# Tuning a minibinder against a MarR family regulator

The target was a DNA-binding MarR family transcriptional regulator from Actinomycetospora, possibly just one domain of it. The starting design was an 85-residue minibinder. Every structure and change in binding described here was computed, and none was measured.

Target sequence: MLVAPALADRLLPAITALRRAVRRRTRDRLGVEHLPAGRVELLRAVEELPGAGVGAVARRLRLAENTVSTAVRAAVADGHLERRTDPADRRAVRLDLTDAARTRLRQWRTARSELVEDALRRLPDADRAVLEAAVPALERLLDAVEGA

Starting binder: GYEDLIREILRSLGNDDHEEEVLRLASRMPPREREDFLDQLIWFADKAERLREEGEPDDESALEEVYDDFEDFVEDYLDQYGKAA

Structure prediction before any mutation:
């Protein structure tokens, strides 16, 4: 048997696999409604940048403005976003979540949290304790990668 | 037509796994739904292009996430349109 793989070679694939499984199972739990690609990501960006225009959202998402504009049109047509004129600048268009979108995001977060909590309850107590202690370490690792 | 556009989008994405599946899905869609499908493919391709152009230290991991999301996207559509009965 050869030397066990380095932590870096094991850590990222495990995180990626977990994230993918959680996303897939959260989608299954919410039922058959299919959201367009990037819709949740778009709605979260608008939630984090209240009143922002397409340009600011595109910069946050690291996407071209025309790609985001297309996605915004679809989200407006679906009743998830609305465009409003800026009272201080009539040429500025601001994006806001509708109540339907806020409800949809809340349902997603709740389903995801319940799924993960159920999985954690099936783990041995020792494993759960290790994961709990690992969260601050992962946060520090993120800071180290970003150079903060 | 749309087939050539799809091939171009997937080339831009840099991951042409599932090309035949994507083309088959598109062929089953009404024109309005096909336009929405193409816009979603462009979303993935644009993200991949931006990550490659910007060259950030962790962009390789982010690019893998785009490909994983793309695979999930294709799988969702196969459940909806690929089970034609």
């Amino acid at each position: 048997m050869l030397v066990a793989p380095a932590l870096a070679d094991r850590l990222l694939p495990a995180i990626t696999a977990l994230r993918r499984a959680v996303r897939r199972r959260t989608r299954d739990r919410l039922g058959v409604e299919h959201l367009p690609a990037g819709r949740v990501e778009l709605l979260r960006a608008v939630e984090e940048l209240p009143g922002a225009g397409v340009g600011a959202v595109a910069r946050r998402l690291r996407l071209a403005e025309n790609t985001v504009s297309t996605a915004v049109r679809a989200a407006v047509a679906d009743g998830h976003l609305e465009r409003r004129t800026d009272p201080a600048d009539r040429r500025a268009v601001r994006l806001d979540l509708t109540d339907a979108a806020r409800t949809r995001l809340r349902q997603w977060r709740t389903a995801r949290s319940e799924l993960v909590e159920d999985a954690l309850r099936r783990l041995p107590d020792a494993d759960r304790a290790v994961l709990e202690a690992a969260v601050p370490a992962l946060e520090r690792l993120l800071d180290a990668v970003e150079g903060a | 037509g749309y087939e050539d556009l799809i091939r171009e989008i997937l080339r831009s994405l840099g991951n042409d796994d599932h090309e035949e599946e994507v083309l088959r899905l598109a062929s089953r869609m009404p024109p309005r739904e096909r336009e929405d499908f193409l816009d979603q493919l462009i979303w993935f391709a644009d993200k991949a292009e931006r990550l490659r152009e910007e060259g950030e230290p962790d962009d390789e991991s982010a690019l893998e996430e785009v490909y994983d999301d793309f695979e999930d996207f294709v799988e969702d559509y196969l459940d909806q349109y690929g089970k034609a009965a």

The binder docked through its third and fourth helices. On helix 3, Trp43 lay against the target's Gly38, Leu63 and Ala71, flanked by polar residues making hydrogen bonds and salt bridges. Helix 4 turned acidic side chains toward the target's Arg19, Arg20, Arg23 and Arg27.

Each variant was compared with the baseline, the best design up to that point, and all mutations were in the binder.

## Variant 1

With Gln40Asp + Asp46Leu + Gln80Leu, predicted affinity fell far below the baseline. The variant had no reliable pose, so its new contacts were unknown. Asp46 had hydrogen-bonded to the target's Thr67 and Ala64 backbone, which leucine's side chain cannot do, making it a plausible culprit.

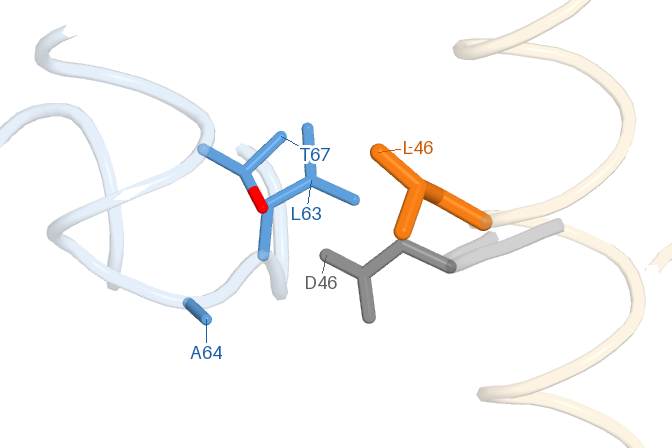
Asp46Leu beside target Leu63, Ala64 and Thr67, with the old side chain gray, the new one orange and target residues blue. Each close-up shows one of several predicted models, with close polar atoms joined by dashes; the text goes by what most predictions agree on, which may be fewer bonds.

## Variant 2

Trp43Ser + Glu54Trp was a large setback for predicted binding, leaving the docking uncertain. Serine could hardly cover the surface that Trp43 had, and tryptophan lacked the charge for Glu54's salt bridge to target Arg62. Either loss may have mattered.

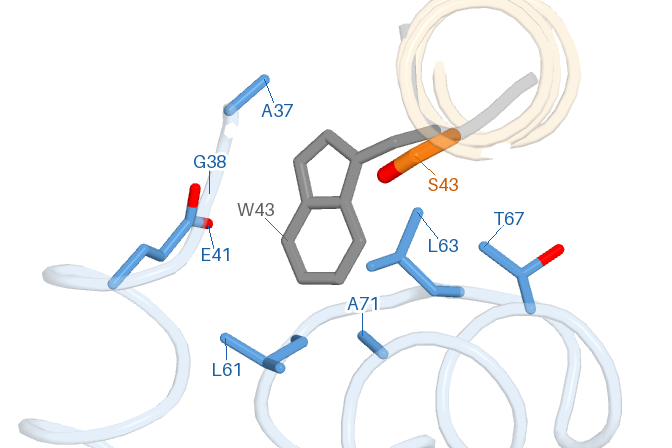
Trp43Ser, overlaid on the earlier pose, near target Gly38, Leu63 and Ala71.

## Variant 3

The predicted effect of Phe44Ala + Asp76Asn was weaker binding. No clear pose emerged, but the mutations removed a ring that had rested on target Ala37 and a charge that had paired with target Arg27.

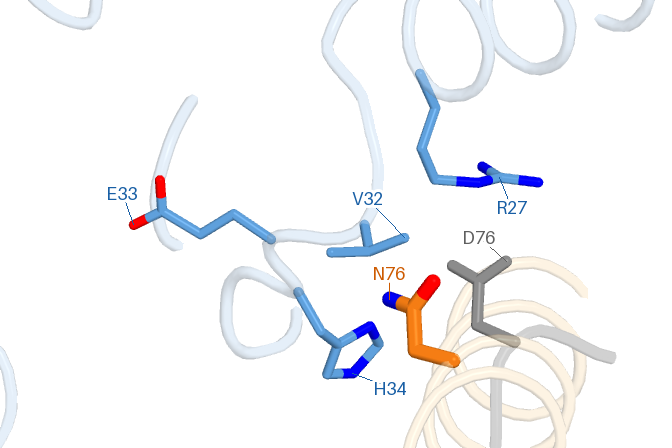
Asp76Asn, overlaid on the earlier pose, near target Arg27 and His34.

## Variant 4

Modelling Asp46Gln + Leu51Phe + Phe73Tyr gave severely impaired binding and no dependable placement. Glutamine can hydrogen-bond, but is longer than aspartate and uncharged, so it may have suited the site beside target Thr67 poorly. The bulkier side chains at 51 and 73 could also have contributed.

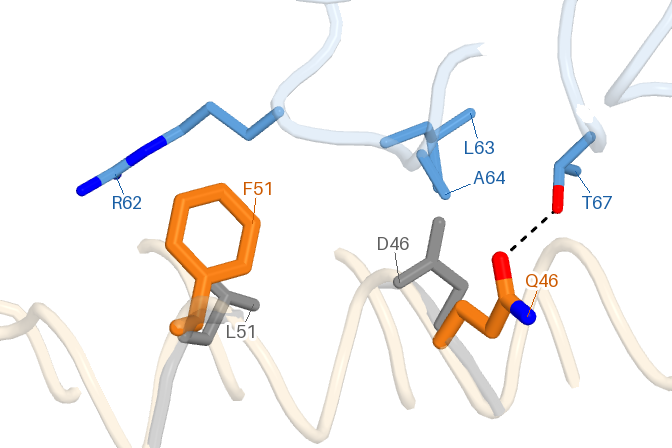
Asp46Gln and Leu51Phe with target Arg62, Leu63, Ala64 and Thr67.

## Variant 5

Computed affinity after Gln40Lys + Asp76Tyr stood far below the baseline, with the pose unresolved. Gln40 had hydrogen-bonded to the target's Ala37 backbone. Adding a positive charge there while removing Arg27's acidic partner probably made a poor match for this arginine-rich target.

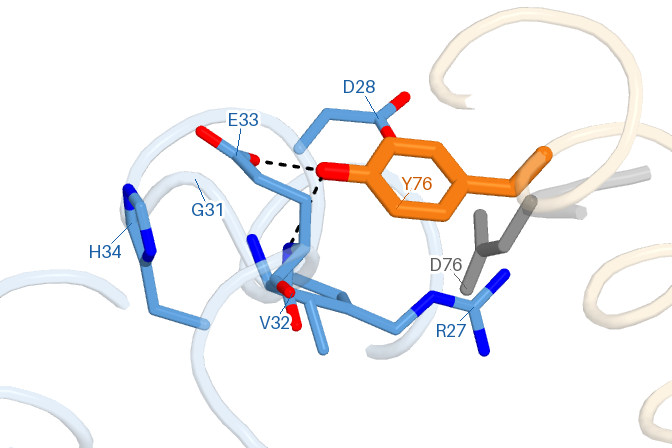
Asp76Tyr near target Arg27, Glu33 and His34.

## Variant 6

Introducing Lys47His + Glu56Arg + Asp69Phe set predicted binding back sharply. Lys47 had formed a salt bridge with target Glu41, and Asp69 with target Arg19 and Arg23. Both charges were gone, and an arginine replaced an acid near target Arg62. Repulsion and lost pairing were plausible, though no trustworthy pose showed them.

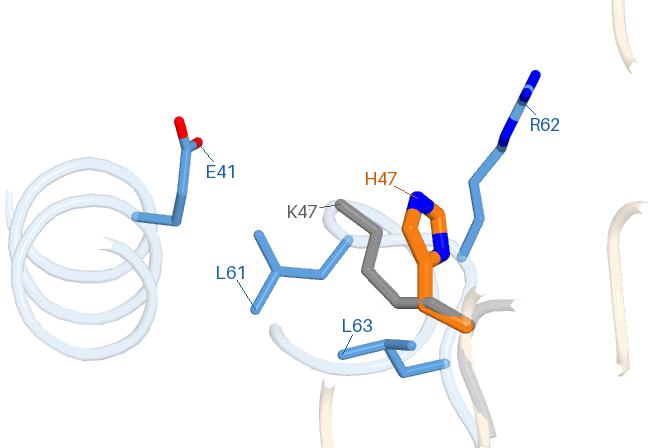
Lys47His with target Glu41, Leu61, Arg62 and Leu63.

## Variant 7

Glu54Thr + Asp76Glu was expected to weaken binding, and its position on the target was uncertain. Threonine gave up the charge that paired with target Arg62. Glutamate kept the charge facing Arg27, although its extra length may have disturbed the fit.

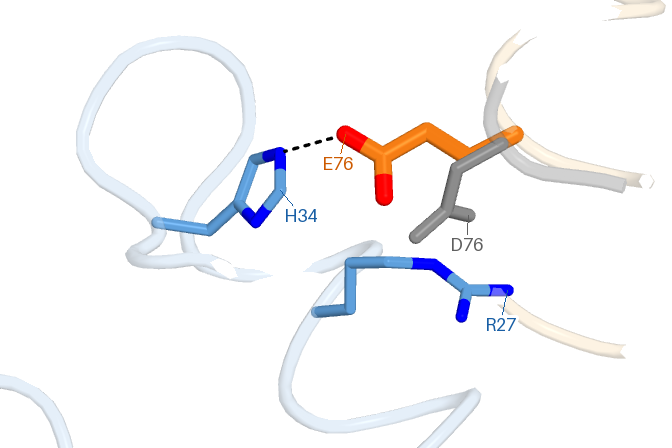
Asp76Glu near target Arg27 and His34.

## Variant 8

The prediction for Asp46Leu + Asp69Tyr was greatly impaired binding, again without a settled pose. Each helix lost a carboxylate, one hydrogen-bonded to target Thr67 and the other paired with arginines. Larger, uncharged side chains apparently could not compensate.

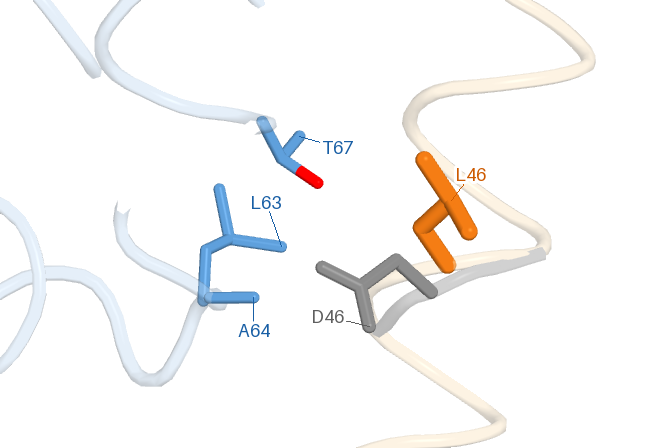
Asp46Leu beside target Leu63, Ala64 and Thr67.

## Variant 9

Arg50Tyr + Asp72Pro put modelled affinity far beneath the baseline. Arg50 had hydrogen-bonded to the target's Leu63 backbone, and Asp72 had leaned on target Arg20. The new arrangement was unclear, but proline lacks a backbone NH and may have disrupted helix 4.

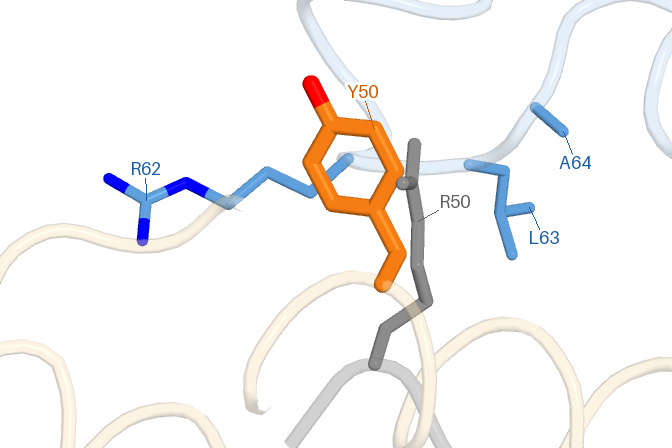
Arg50Tyr with target Arg62, Leu63 and Ala64.

## Variant 10

In this binder, Trp43Ile + Glu54Asp + Tyr77Gln was a major predicted setback, with no convincing docking. Isoleucine is hydrophobic but lacks tryptophan's broad ring, so greasiness alone may not be enough at 43. Shortening the acid that reached target Arg62, or losing the ring near target His34, could also have hurt.

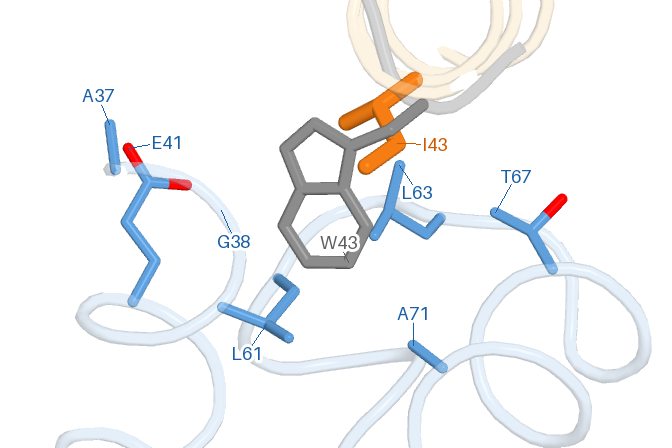
Trp43Ile with target Gly38, Glu41, Leu63 and Ala71.

## Variant 11

Gln40Lys + Glu65Tyr + Asp68Glu was predicted to make binding much weaker, and the pose was doubtful. Glu65 had touched target Arg19, and Asp68 had paired with Arg20. The second lysine variant at 40 thus also fared badly, though again alongside other changes.

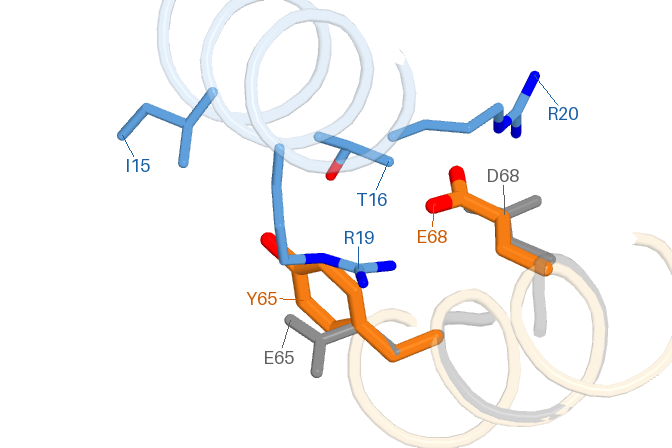
Asp68Glu and Glu65Tyr, overlaid on the earlier pose, near target Arg19 and Arg20.

## Variant 12

Modelling Gln40Asp + Arg50His gave improved binding, and this became the baseline. Asp40 kept the hydrogen bond to the target's Ala37 backbone and added one to Gly38, plausibly because a carboxylate suits the exposed NH groups at a helix's start. His50 lost arginine's hydrogen bond but lay against target Arg62, Leu63 and Ala64.

Nearby, binder Trp43 gained a hydrogen bond to Glu41 and contact with Leu61, while Phe44 slipped off Ala37. Neither mutation could take sole credit, but Asp40 now looked an unlikely cause of the first variant's decline.

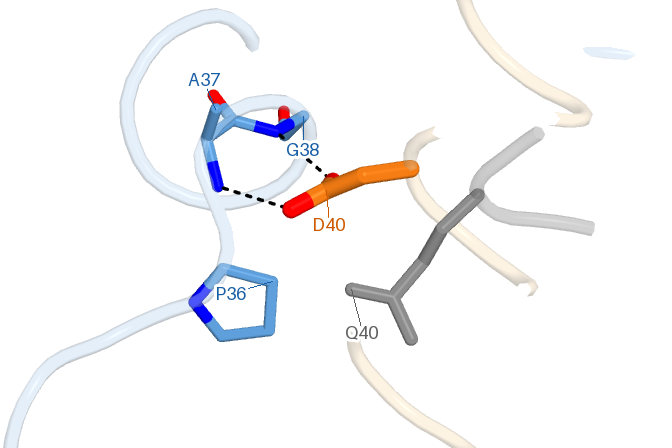
Gln40Asp with target Pro36, Ala37 and Gly38.

## Variant 13

Predicted affinity after Asp46Leu + Ala62Leu dropped far below the new baseline, and the pose became unreliable. Binder Ala62 had only grazed the target, whereas Asp46 still hydrogen-bonded to Thr67, making its loss the likelier cause.

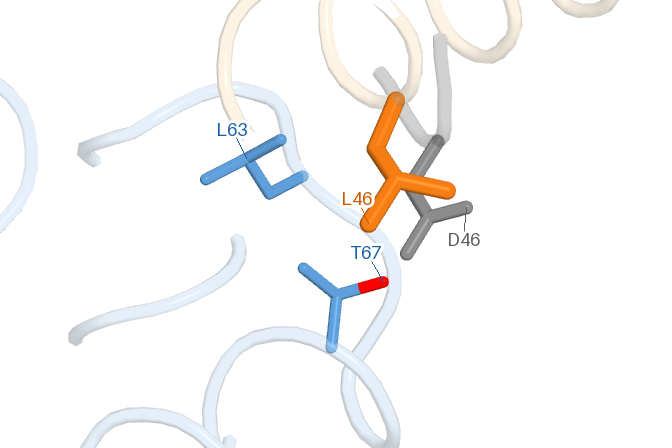
Asp46Leu beside target Leu63 and Thr67.

## Variant 14

Leu51Ile + Glu65Gln was an improvement for predicted binding, and both were carried forward. Ile51 rested against target Arg62 as leucine had, and by now position 65 made no lasting target contact with either side chain. The contacts did not explain the gain.

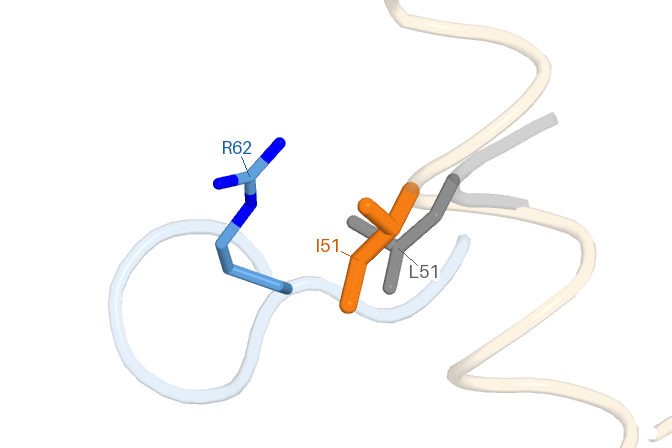
Leu51Ile against target Arg62.

## Variant 15

Asn15Met + Ala62Leu + Gln80Leu was predicted to weaken binding. Leu80 found target His34, where glutamine had only brushed Arg27, and position 15 stayed off the interface. However, binder Asp58 and Asp59 lost their salt bridges to target Arg62, and His50 left Ala64. The bulkier Leu62 may have unsettled that corner.

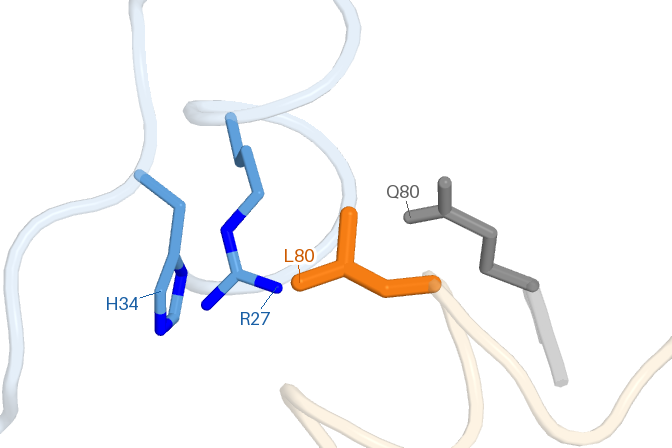
Gln80Leu with target Arg27 and His34.

## Variant 16

For Phe73Met + Gln80Leu + Tyr81Trp, the model indicated improved binding, and all three joined the baseline. Flexible Met73 settled onto target Ala37, which phenylalanine had by then only skimmed. Leu80 again met His34, while Trp81 made no steady contact.

Binder Phe44 returned to Ala37 and Tyr77 closed on His34. This extra packing may have outweighed Asp69 drawing near the like-charged target Glu41.

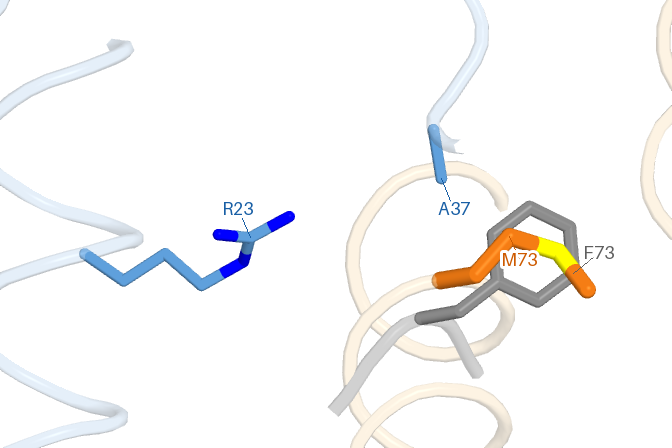
Phe73Met with target Arg23 and Ala37.

## Variant 17

Asp36Ser + Met73Arg left computed affinity far below the baseline. Ser36 retained little of aspartate's contact with target Pro36. Arg73 hydrogen-bonded to target His34 but left Ala37, as did binder Phe44. Binder Asp79 gained a salt bridge to Arg24, yet the new polar contacts apparently could not repay the lost packing.

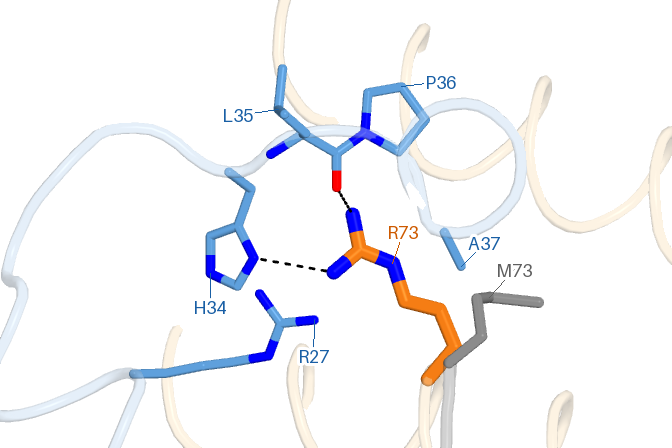
Met73Arg with target His34, Pro36 and Ala37.

## The resulting design

The best design was variant 16, carrying Gln40Asp + Arg50His + Leu51Ile + Glu65Gln + Phe73Met + Gln80Leu + Tyr81Trp. It was predicted to bind far better than the start, with a confidently modelled interface.

Final binder: GYEDLIREILRSLGNDDHEEEVLRLASRMPPREREDFLDDLIWFADKAEHIREEGEPDDESALEQVYDDFEDMVEDYLDLWGKAA

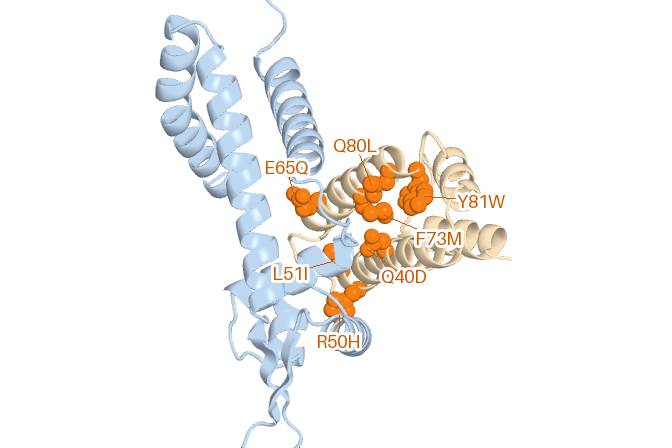
The final complex, with the target pale blue, the binder pale orange and side chains that differ from the start as orange spheres.

## What this target wants

No mutation was tried alone, so these preferences are inferences. On binder helix 3, the predictions favor tryptophan at 43, spanning target Gly38, Leu61, Leu63 and Ala71 and hydrogen-bonding to Glu41. Around it, they favor short acids at 40 and 46, for the target's Ala37–Gly38 backbone and Thr67 respectively, and lysine at 47 for Glu41.

The target's arginines appear to want acids: binder Glu54, Asp58 and Asp59 for Arg62, with His50 and Ile51 packed alongside, and Glu71, Asp72, Asp76 and Asp79 for the stretch from Arg19 to Arg27. Hydrophobic side chains are favored elsewhere, with binder Phe44 and Met73 on target Ala37, and Tyr77 and Leu80 on His34.

The predictions argue against shrinking Trp43, replacing Asp46 or removing acids that pair with arginines. They also discourage positive charge at 40 or 73, leucine at binder position 62 and proline within helix 4.